Researcher: What is the target, and where is the site?

Modeller: It is a DUF4864 domain-containing protein, possibly just one domain of it. The site spans helices, a connecting loop and neighbouring strands. All structures and binding effects here are predictions, not experimental findings.

Researcher: The target sequence is: MLLACASGAPASPDPVPSPDLAPEAVVKIVVGALQQNDEPADDAGIATAFRFASPGNQAATGPLARFTAMIRGGYSDMLDFERATYGRMVFQGDEAAQRVTLVQANGRRSTYVFALSKQVGGERDGCWMTDAVVPVAPQDDGLIRT

The starting antibody Fv is: VH: EVQLVQSGAEVKKPGASVKVSCKASGYIILMKFIYWVRQAPGQGLEWIGEINPAFRDKNFNEKFKSRATLTVDTSTSTAYLELSSLRSEDTAVYYCARAGDGGYWGQGTLVTVSS VL: DIQMTQSPSSLSASVGDRVTITCKASQNIDNYLAWFQQKPGKAPKGLIYSATSLQSGVPSRFSGSGSGTDFTLTISSLQPEDFATYYCQQSNSFPFTFGQGTKVEIK

Structure prediction before any mutation:
Amino acid sequence: MLLACASGAPASPDPVPSPDLAPEAVVKIVVGALQQNDEPADDAGIATAFRFASPGNQAATGPLARFTAMIRGGYSDMLDFERATYGRMVFQGDEAAQRVTLVQANGRRSTYVFALSKQVGGERDGCWMTDAVVPVAPQDDGLIRT
Amino acid sequence: EVQLVQSGAEVKKPGASVKVSCKASGYIILMKFIYWVRQAPGQGLEWIGEINPAFRDKNFNEKFKSRATLTVDTSTSTAYLELSSLRSEDTAVYYCARAGDGGYWGQGTLVTVSS
Amino acid sequence: DIQMTQSPSSLSASVGDRVTITCKASQNIDNYLAWFQQKPGKAPKGLIYSATSLQSGVPSRFSGSGSGTDFTLTISSLQPEDFATYYCQQSNSFPFTFGQGTKVEIK
Repeated sequence: MLLACASGAPASPDPVPSPDLAPEAVVKIVVGALQQNDEPADDAGIATAFRFASPGNQAATGPLARFTAMIRGGYSDMLDFERATYGRMVFQGDEAAQRVTLVQANGRRSTYVFALSKQVGGERDGCWMTDAVVPVAPQDDGLIRT
Repeated sequence: EVQLVQSGAEVKKPGASVKVSCKASGYIILMKFIYWVRQAPGQGLEWIGEINPAFRDKNFNEKFKSRATLTVDTSTSTAYLELSSLRSEDTAVYYCARAGDGGYWGQGTLVTVSS
Repeated sequence: DIQMTQSPSSLSASVGDRVTITCKASQNIDNYLAWFQQKPGKAPKGLIYSATSLQSGVPSRFSGSGSGTDFTLTISSLQPEDFATYYCQQSNSFPFTFGQGTKVEIK
């Protein structure tokens, strides 16, 4: 709304994990960052996705250079896609999951489940973070669901 | 109560192949990388490779890359290591483990290669 | 390949002793270092991941420290069940590699 014309020092575009972020917000941050992967710098979106990866996920998929190669090699449909559709977030205790369908410019669709957990203890206590992103079959042939 | 349960011991002749299974329970196998490690009798631990079950992409120790195959059957929640062209120095206990937090290992599968 | 060198190769200690085991990487591995415990005839058990993070269910007498190339596992007060072989492992670069192990024996 109000301060779009403020041109001083840019606001920080680099969200970080916070107990104030709901798991839906975390997924939207990660998906949105990957959609504009090279803004403001090459692979900045992938770096954001890694920052929101849970400590165990980071230990399995890091360092960032390795994580980057994994995303480009196996998750490339998540980069620079046209639009995203978000399913209902499902909770079980401190765990959550959400389907996300990505639509490419050519109309091709890819569906993923984001698995998240709320961290207990340590530096990221209370933060929802991504544990895994798992490809799944699209729901209801030819129909788009959230 | 995450568990990784491996198949039983195997005795093989040189030149044969072995396929070791690792059945996961207590979590969704697609969510975590599985890696494989072996331990020759009286020796330390040697990393063989890993698989990302979600996309079946793999990374290997170059020593094993030409002879090792890593697969996952998600319908049975089971990972597999197949090692071909066996030699006597392949005699070892083979372990599967969940990558990342490192807390969960299978019980091990002894593979003995002898003529 | 990144070489992981543990010191000492073995040690003898009494119940209640403070034990330290060091692990040195041949090049920088940031915090991509894990510690494992293995008892004879058993699978390894994870103790520490990411150099300092205690695995769930592991007693607080175990701690990890260090980053880069020099890492330490500490057992603040050795218990009878802690007599085992301990391994470090790096996961910074392929192939992932283990230290040669440190055997902790009862004195």

How do they meet?

Modeller: Numbering runs sequentially along each chain; H: marks the heavy chain, L: the light, and target residues have no prefix. H:L30, H:M31 and H:A54 rest on the strand residues V134, A132 and P135, respectively. H:F33 meets T61 and M70, L:Y32 covers the loop, and H:E50 and L:F94 flank R66.

Researcher: What happens with H:E50K and H:F55R, both in CDR-H2?

Modeller: Predicted affinity falls sharply. H:E50 forms a salt bridge with R66, and H:F55 lies against G74, Y75 and P135; the mutant has no reliable pose. Lysine may repel R66, and arginine may suit that largely nonpolar patch poorly.

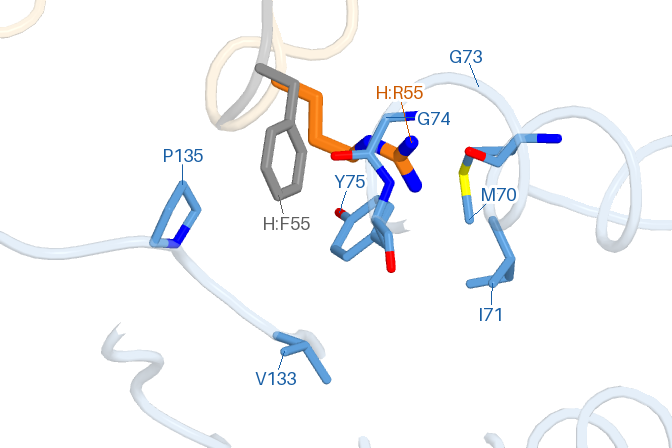
H:F55R overlaid on the earlier pose near G74, Y75 and P135, with the old side chain gray, the new orange and target residues blue. In every panel, a dashed line is a polar contact in that particular model; the discussion ignores those that don't recur across predictions.

Researcher: And L:Y32L in CDR-L1 with L:S91D in CDR-L3?

Modeller: Predicted affinity falls a long way, and the placement becomes uncertain. Leucine lacks the flat ring that L:Y32 lays over G62 and P63. L:S91 only grazes A59, G62, P63 and R66, so aspartate may bring charge into a cramped spot.

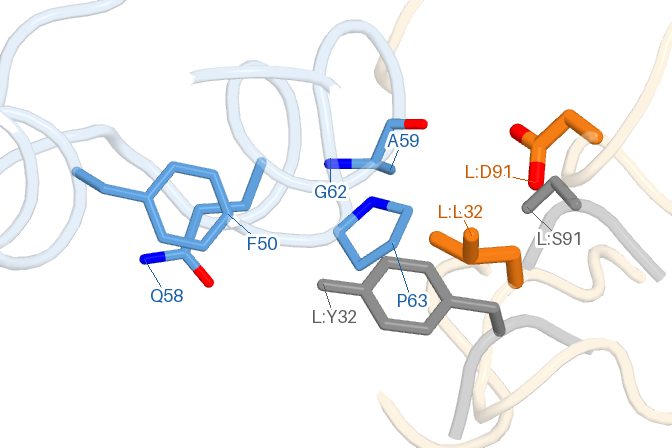
L:Y32L and L:S91D beside A59, G62 and P63.

Researcher: What about H:F55L with H:G100S in CDR-H3?

Modeller: Predicted affinity rises. Leucine keeps the contacts with G74, Y75 and P135, so an aromatic ring seems unnecessary there. Serine settles against G56 and A60, which glycine only brushed, perhaps filling a small gap. H:F33 loses M70. Neither replacement can be credited alone, and both enter the template.

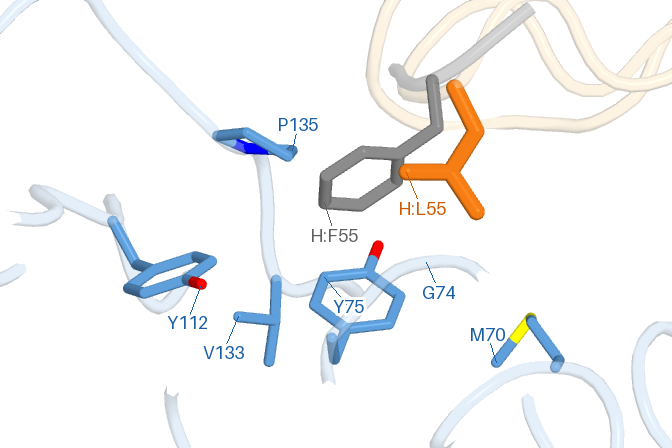
H:F55L among M70, G74, Y75 and P135.

Researcher: On that template, how do L:Y32H and L:S91N fare?

Modeller: They bring a steep fall in predicted affinity, with no dependable pose. Histidine offers G62 and P63 a smaller, more polar ring, while asparagine needs more room than serine beside A59 and G62. Either could be responsible.

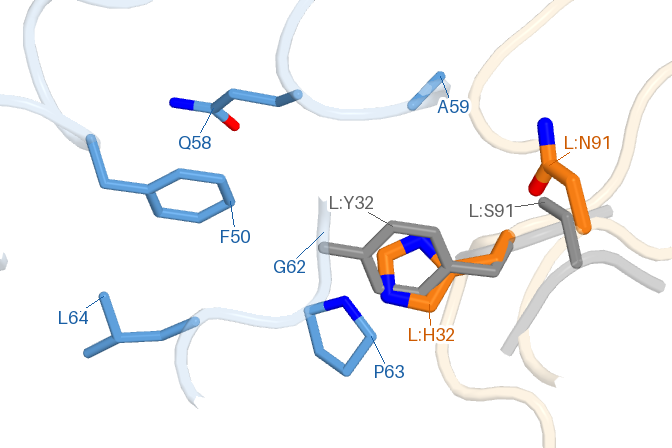
L:Y32H and L:S91N near A59, G62 and P63.

Researcher: Suppose we combine H:S100A and L:S91L.

Modeller: Predicted affinity falls heavily, and the model cannot place the antibody with confidence. Alanine removes the hydroxyl from the side chain touching G56 and A60. Leucine adds branched bulk near A59 and G62, where it may not fit.

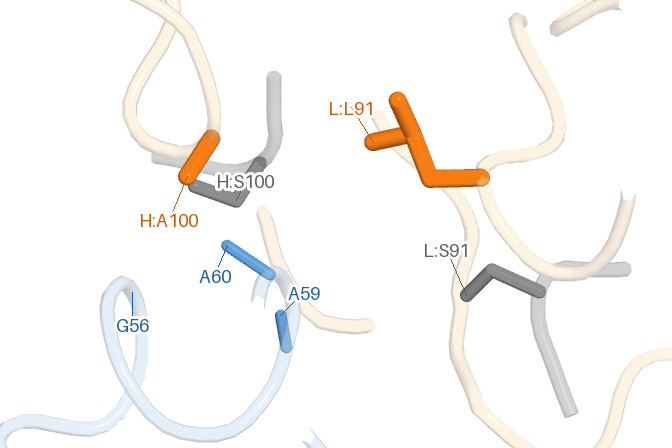
H:S100A and L:S91L with G56, A59 and A60.

Researcher: What of H:L30G in CDR-H1 with H:E50R?

Modeller: The fall in predicted affinity is large, and no clear pose emerges. Glycine removes the side chain resting on V134 and may loosen the CDR. Arginine puts a like charge where glutamate pairs with R66.

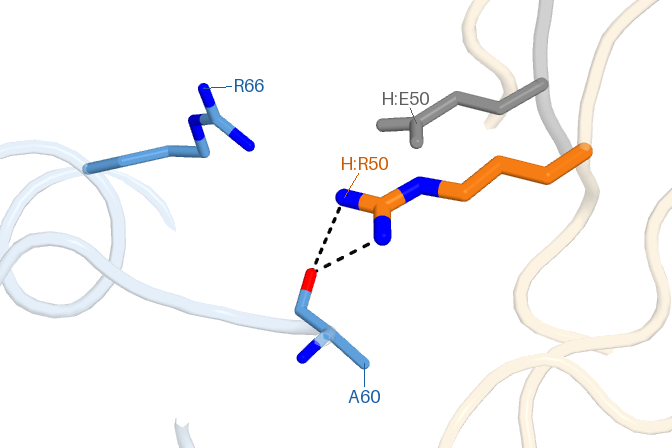
H:E50R near A60 and R66.

Researcher: And H:E50D with L:S91L?

Modeller: Predicted affinity falls far below the template's, without a trustworthy pose. Aspartate keeps the negative charge but has less reach toward R66. Since leucine again replaces the serine near A59 and G62, we cannot tell whether that shortening matters.

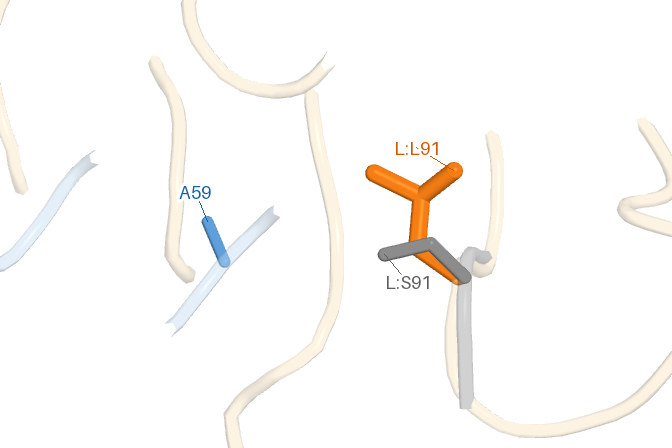
L:S91L beside A59, overlaid on the earlier pose.

Researcher: What does the framework replacement L:Y49L do together with L:S91L?

Modeller: Predicted affinity falls markedly. The pose shifts: L:L49 meets A59 where the tyrosine met P55, and H:L55 loses P135. L:L91 only skims A59, G62 and P63, so its extra bulk seems to earn little. Light-chain replacements can apparently disturb heavy-chain contacts too.

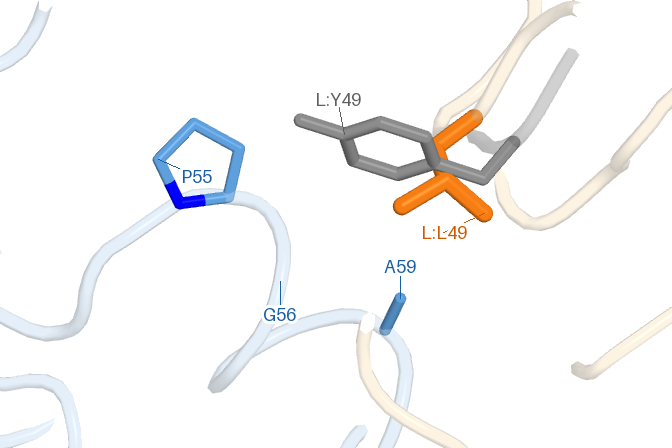
L:Y49L with P55, G56 and A59.

Researcher: How about H:L30V with H:L55F?

Modeller: Predicted affinity falls a great deal, leaving the pose unresolved. Valine may be too short to reach V134 as leucine does. Phenylalanine sits against G74, Y75 and P135 in the starting design, so its return is not an obvious explanation for so large a loss.

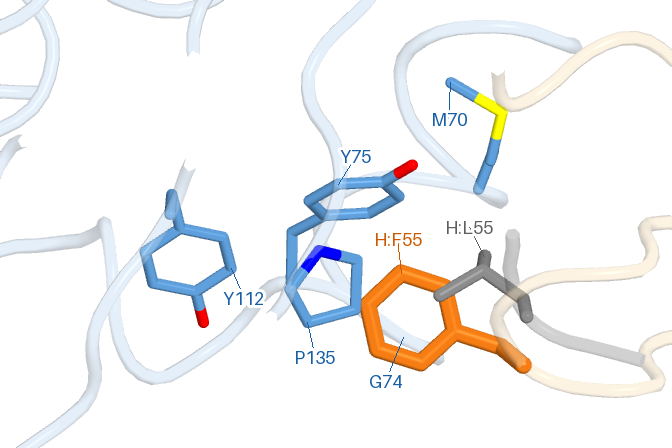
H:L55F near G74, Y75 and P135.

Researcher: What comes of H:D101Y in CDR-H3 plus L:Y32A?

Modeller: A deep fall in predicted affinity, and no convincing pose. H:D101 lies against G56, where tyrosine may be too bulky. Alanine strips away the ring covering G62 and P63.

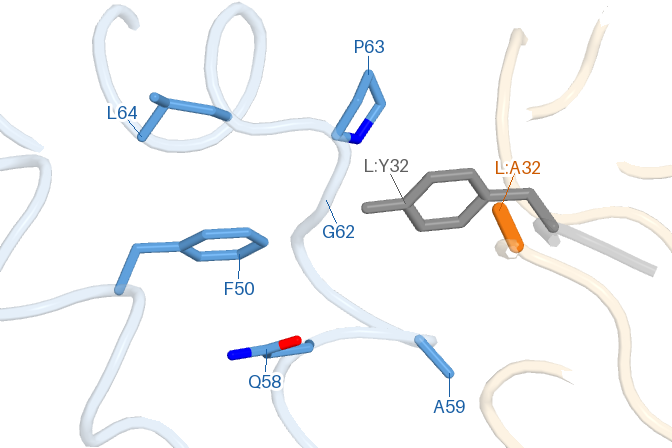
L:Y32A near A59, G62 and P63.

Researcher: And L:Y32E with L:Y49F?

Modeller: Predicted affinity falls sharply, with the binding geometry uncertain. Phenylalanine retains the ring that meets P55, losing only a hydroxyl. Glutamate against the uncharged G62 and P63 seems the likelier cause, though the pair does not isolate it.

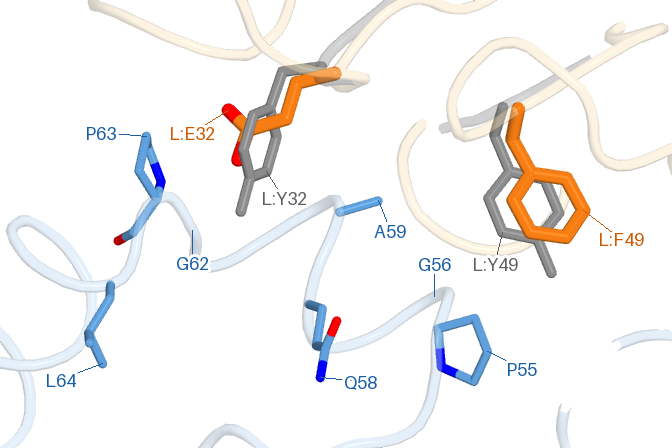
L:Y32E and L:Y49F overlaid on the earlier pose near P55, G62 and P63.

Researcher: What if CDR-H3 takes both H:S100R and H:D101Y?

Modeller: That makes predicted affinity fall steeply, and no pose is credible. Both original residues touch G56, and the serine also meets A60. Such small target residues let the CDR approach the helix closely, probably leaving little room for large side chains.

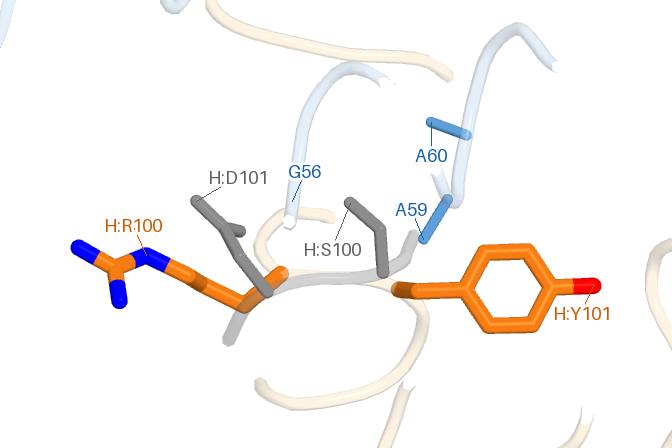
H:S100R and H:D101Y overlaid on the earlier pose by G56, A59 and A60.

Researcher: How does H:S100Y do with L:Y32M?

Modeller: Predicted affinity falls by a wide margin, and the placement is unreliable. Tyrosine may crowd G56 and A60, where serine fits. Methionine is hydrophobic but flexible, and may be a poor substitute for a rigid ring over G62 and P63.

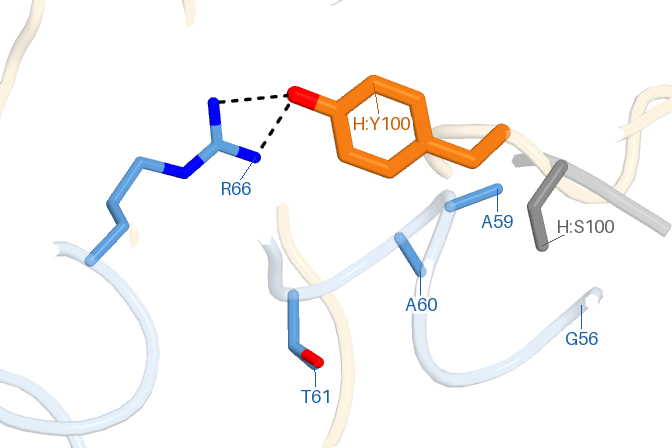
H:S100Y near G56, A59 and A60.

Researcher: What about H:L30M with L:N92F in CDR-L3?

Modeller: Here predicted affinity rises. Methionine keeps the contact with V134. Phenylalanine lies against P63, which asparagine hardly reached, and its backbone hydrogen-bonds to R66. The L:S91 backbone also bonds to R66, and L:F96 now presses against that arginine, while the H:E50 salt bridge disappears. The new contacts plausibly outweigh that loss, though the replacements' shares cannot be separated. Both join the template.

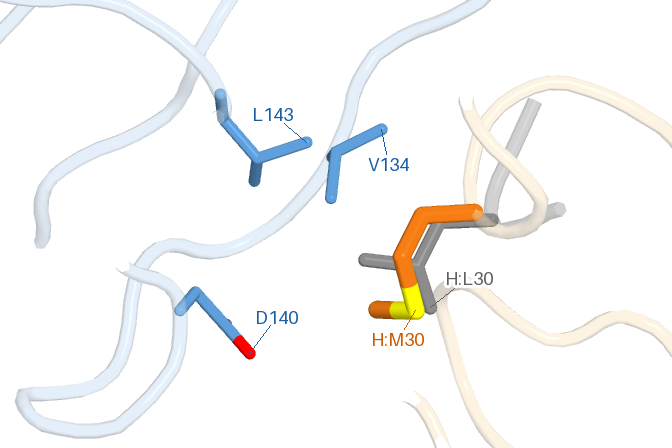
H:L30M with V134, D140 and L143.

Researcher: And L:Y32D with L:S91T on this template?

Modeller: Predicted affinity falls greatly, with no settled pose. Aspartate replaces a ring now covering A59, G62 and P63 with a short, charged group. Threonine keeps the backbone groups that could bond to R66, but its branching may displace them. The template stays.

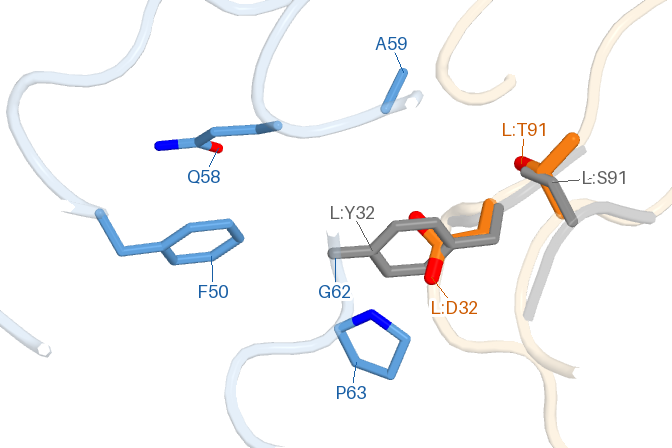
L:Y32D and L:S91T overlaid on the earlier pose near A59, G62 and P63.

Researcher: Which design is best overall?

Modeller: The one carrying H:L30M, H:F55L, H:G100S and L:N92F. Its predicted affinity is far above the start's, and its interface is confidently modelled, with H:S100 hydrogen-bonding to the G56 backbone.

Its sequence is: VH: EVQLVQSGAEVKKPGASVKVSCKASGYIIMMKFIYWVRQAPGQGLEWIGEINPALRDKNFNEKFKSRATLTVDTSTSTAYLELSSLRSEDTAVYYCARASDGGYWGQGTLVTVSS VL: DIQMTQSPSSLSASVGDRVTITCKASQNIDNYLAWFQQKPGKAPKGLIYSATSLQSGVPSRFSGSGSGTDFTLTISSLQPEDFATYYCQQSFSFPFTFGQGTKVEIK

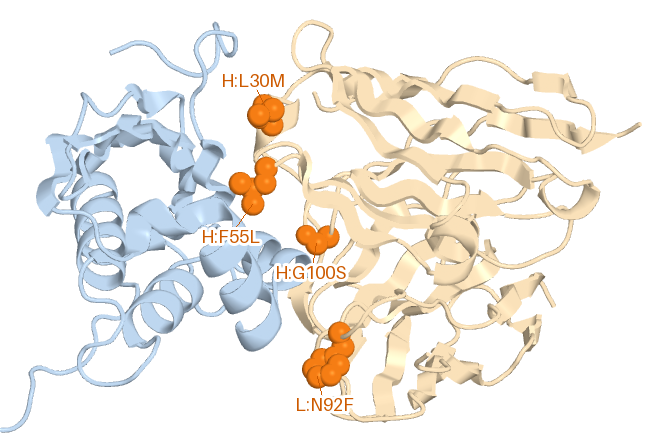
The final complex, with the target pale blue, the binder pale orange and side chains differing from the start as orange spheres.

Researcher: So what does this target want from a binder?

Modeller: The predictions favor hydrophobic side chains along the strands: H:M30 on V134, H:M31 on A115 and A132, and H:L55 bridging P135, G74 and Y75. They favor aromatic rings on the prolines, with L:Y49 on P55 and L:Y32 and L:F92 on P63, and H:F33 beside T61. Small polar residues suit H:100, H:101 and L:91, close to the helix around G56 and A59. R66 is held by CDR-L3 backbone hydrogen bonds, with L:F94 and L:F96 alongside; its salt bridge appears dispensable.

The predictions argue against positive charge at H:50, shorter side chains at H:30, bulk at H:100, H:101 or L:91, and replacing L:Y32. Because every mutant pairs replacements, each of those cautions remains an inference.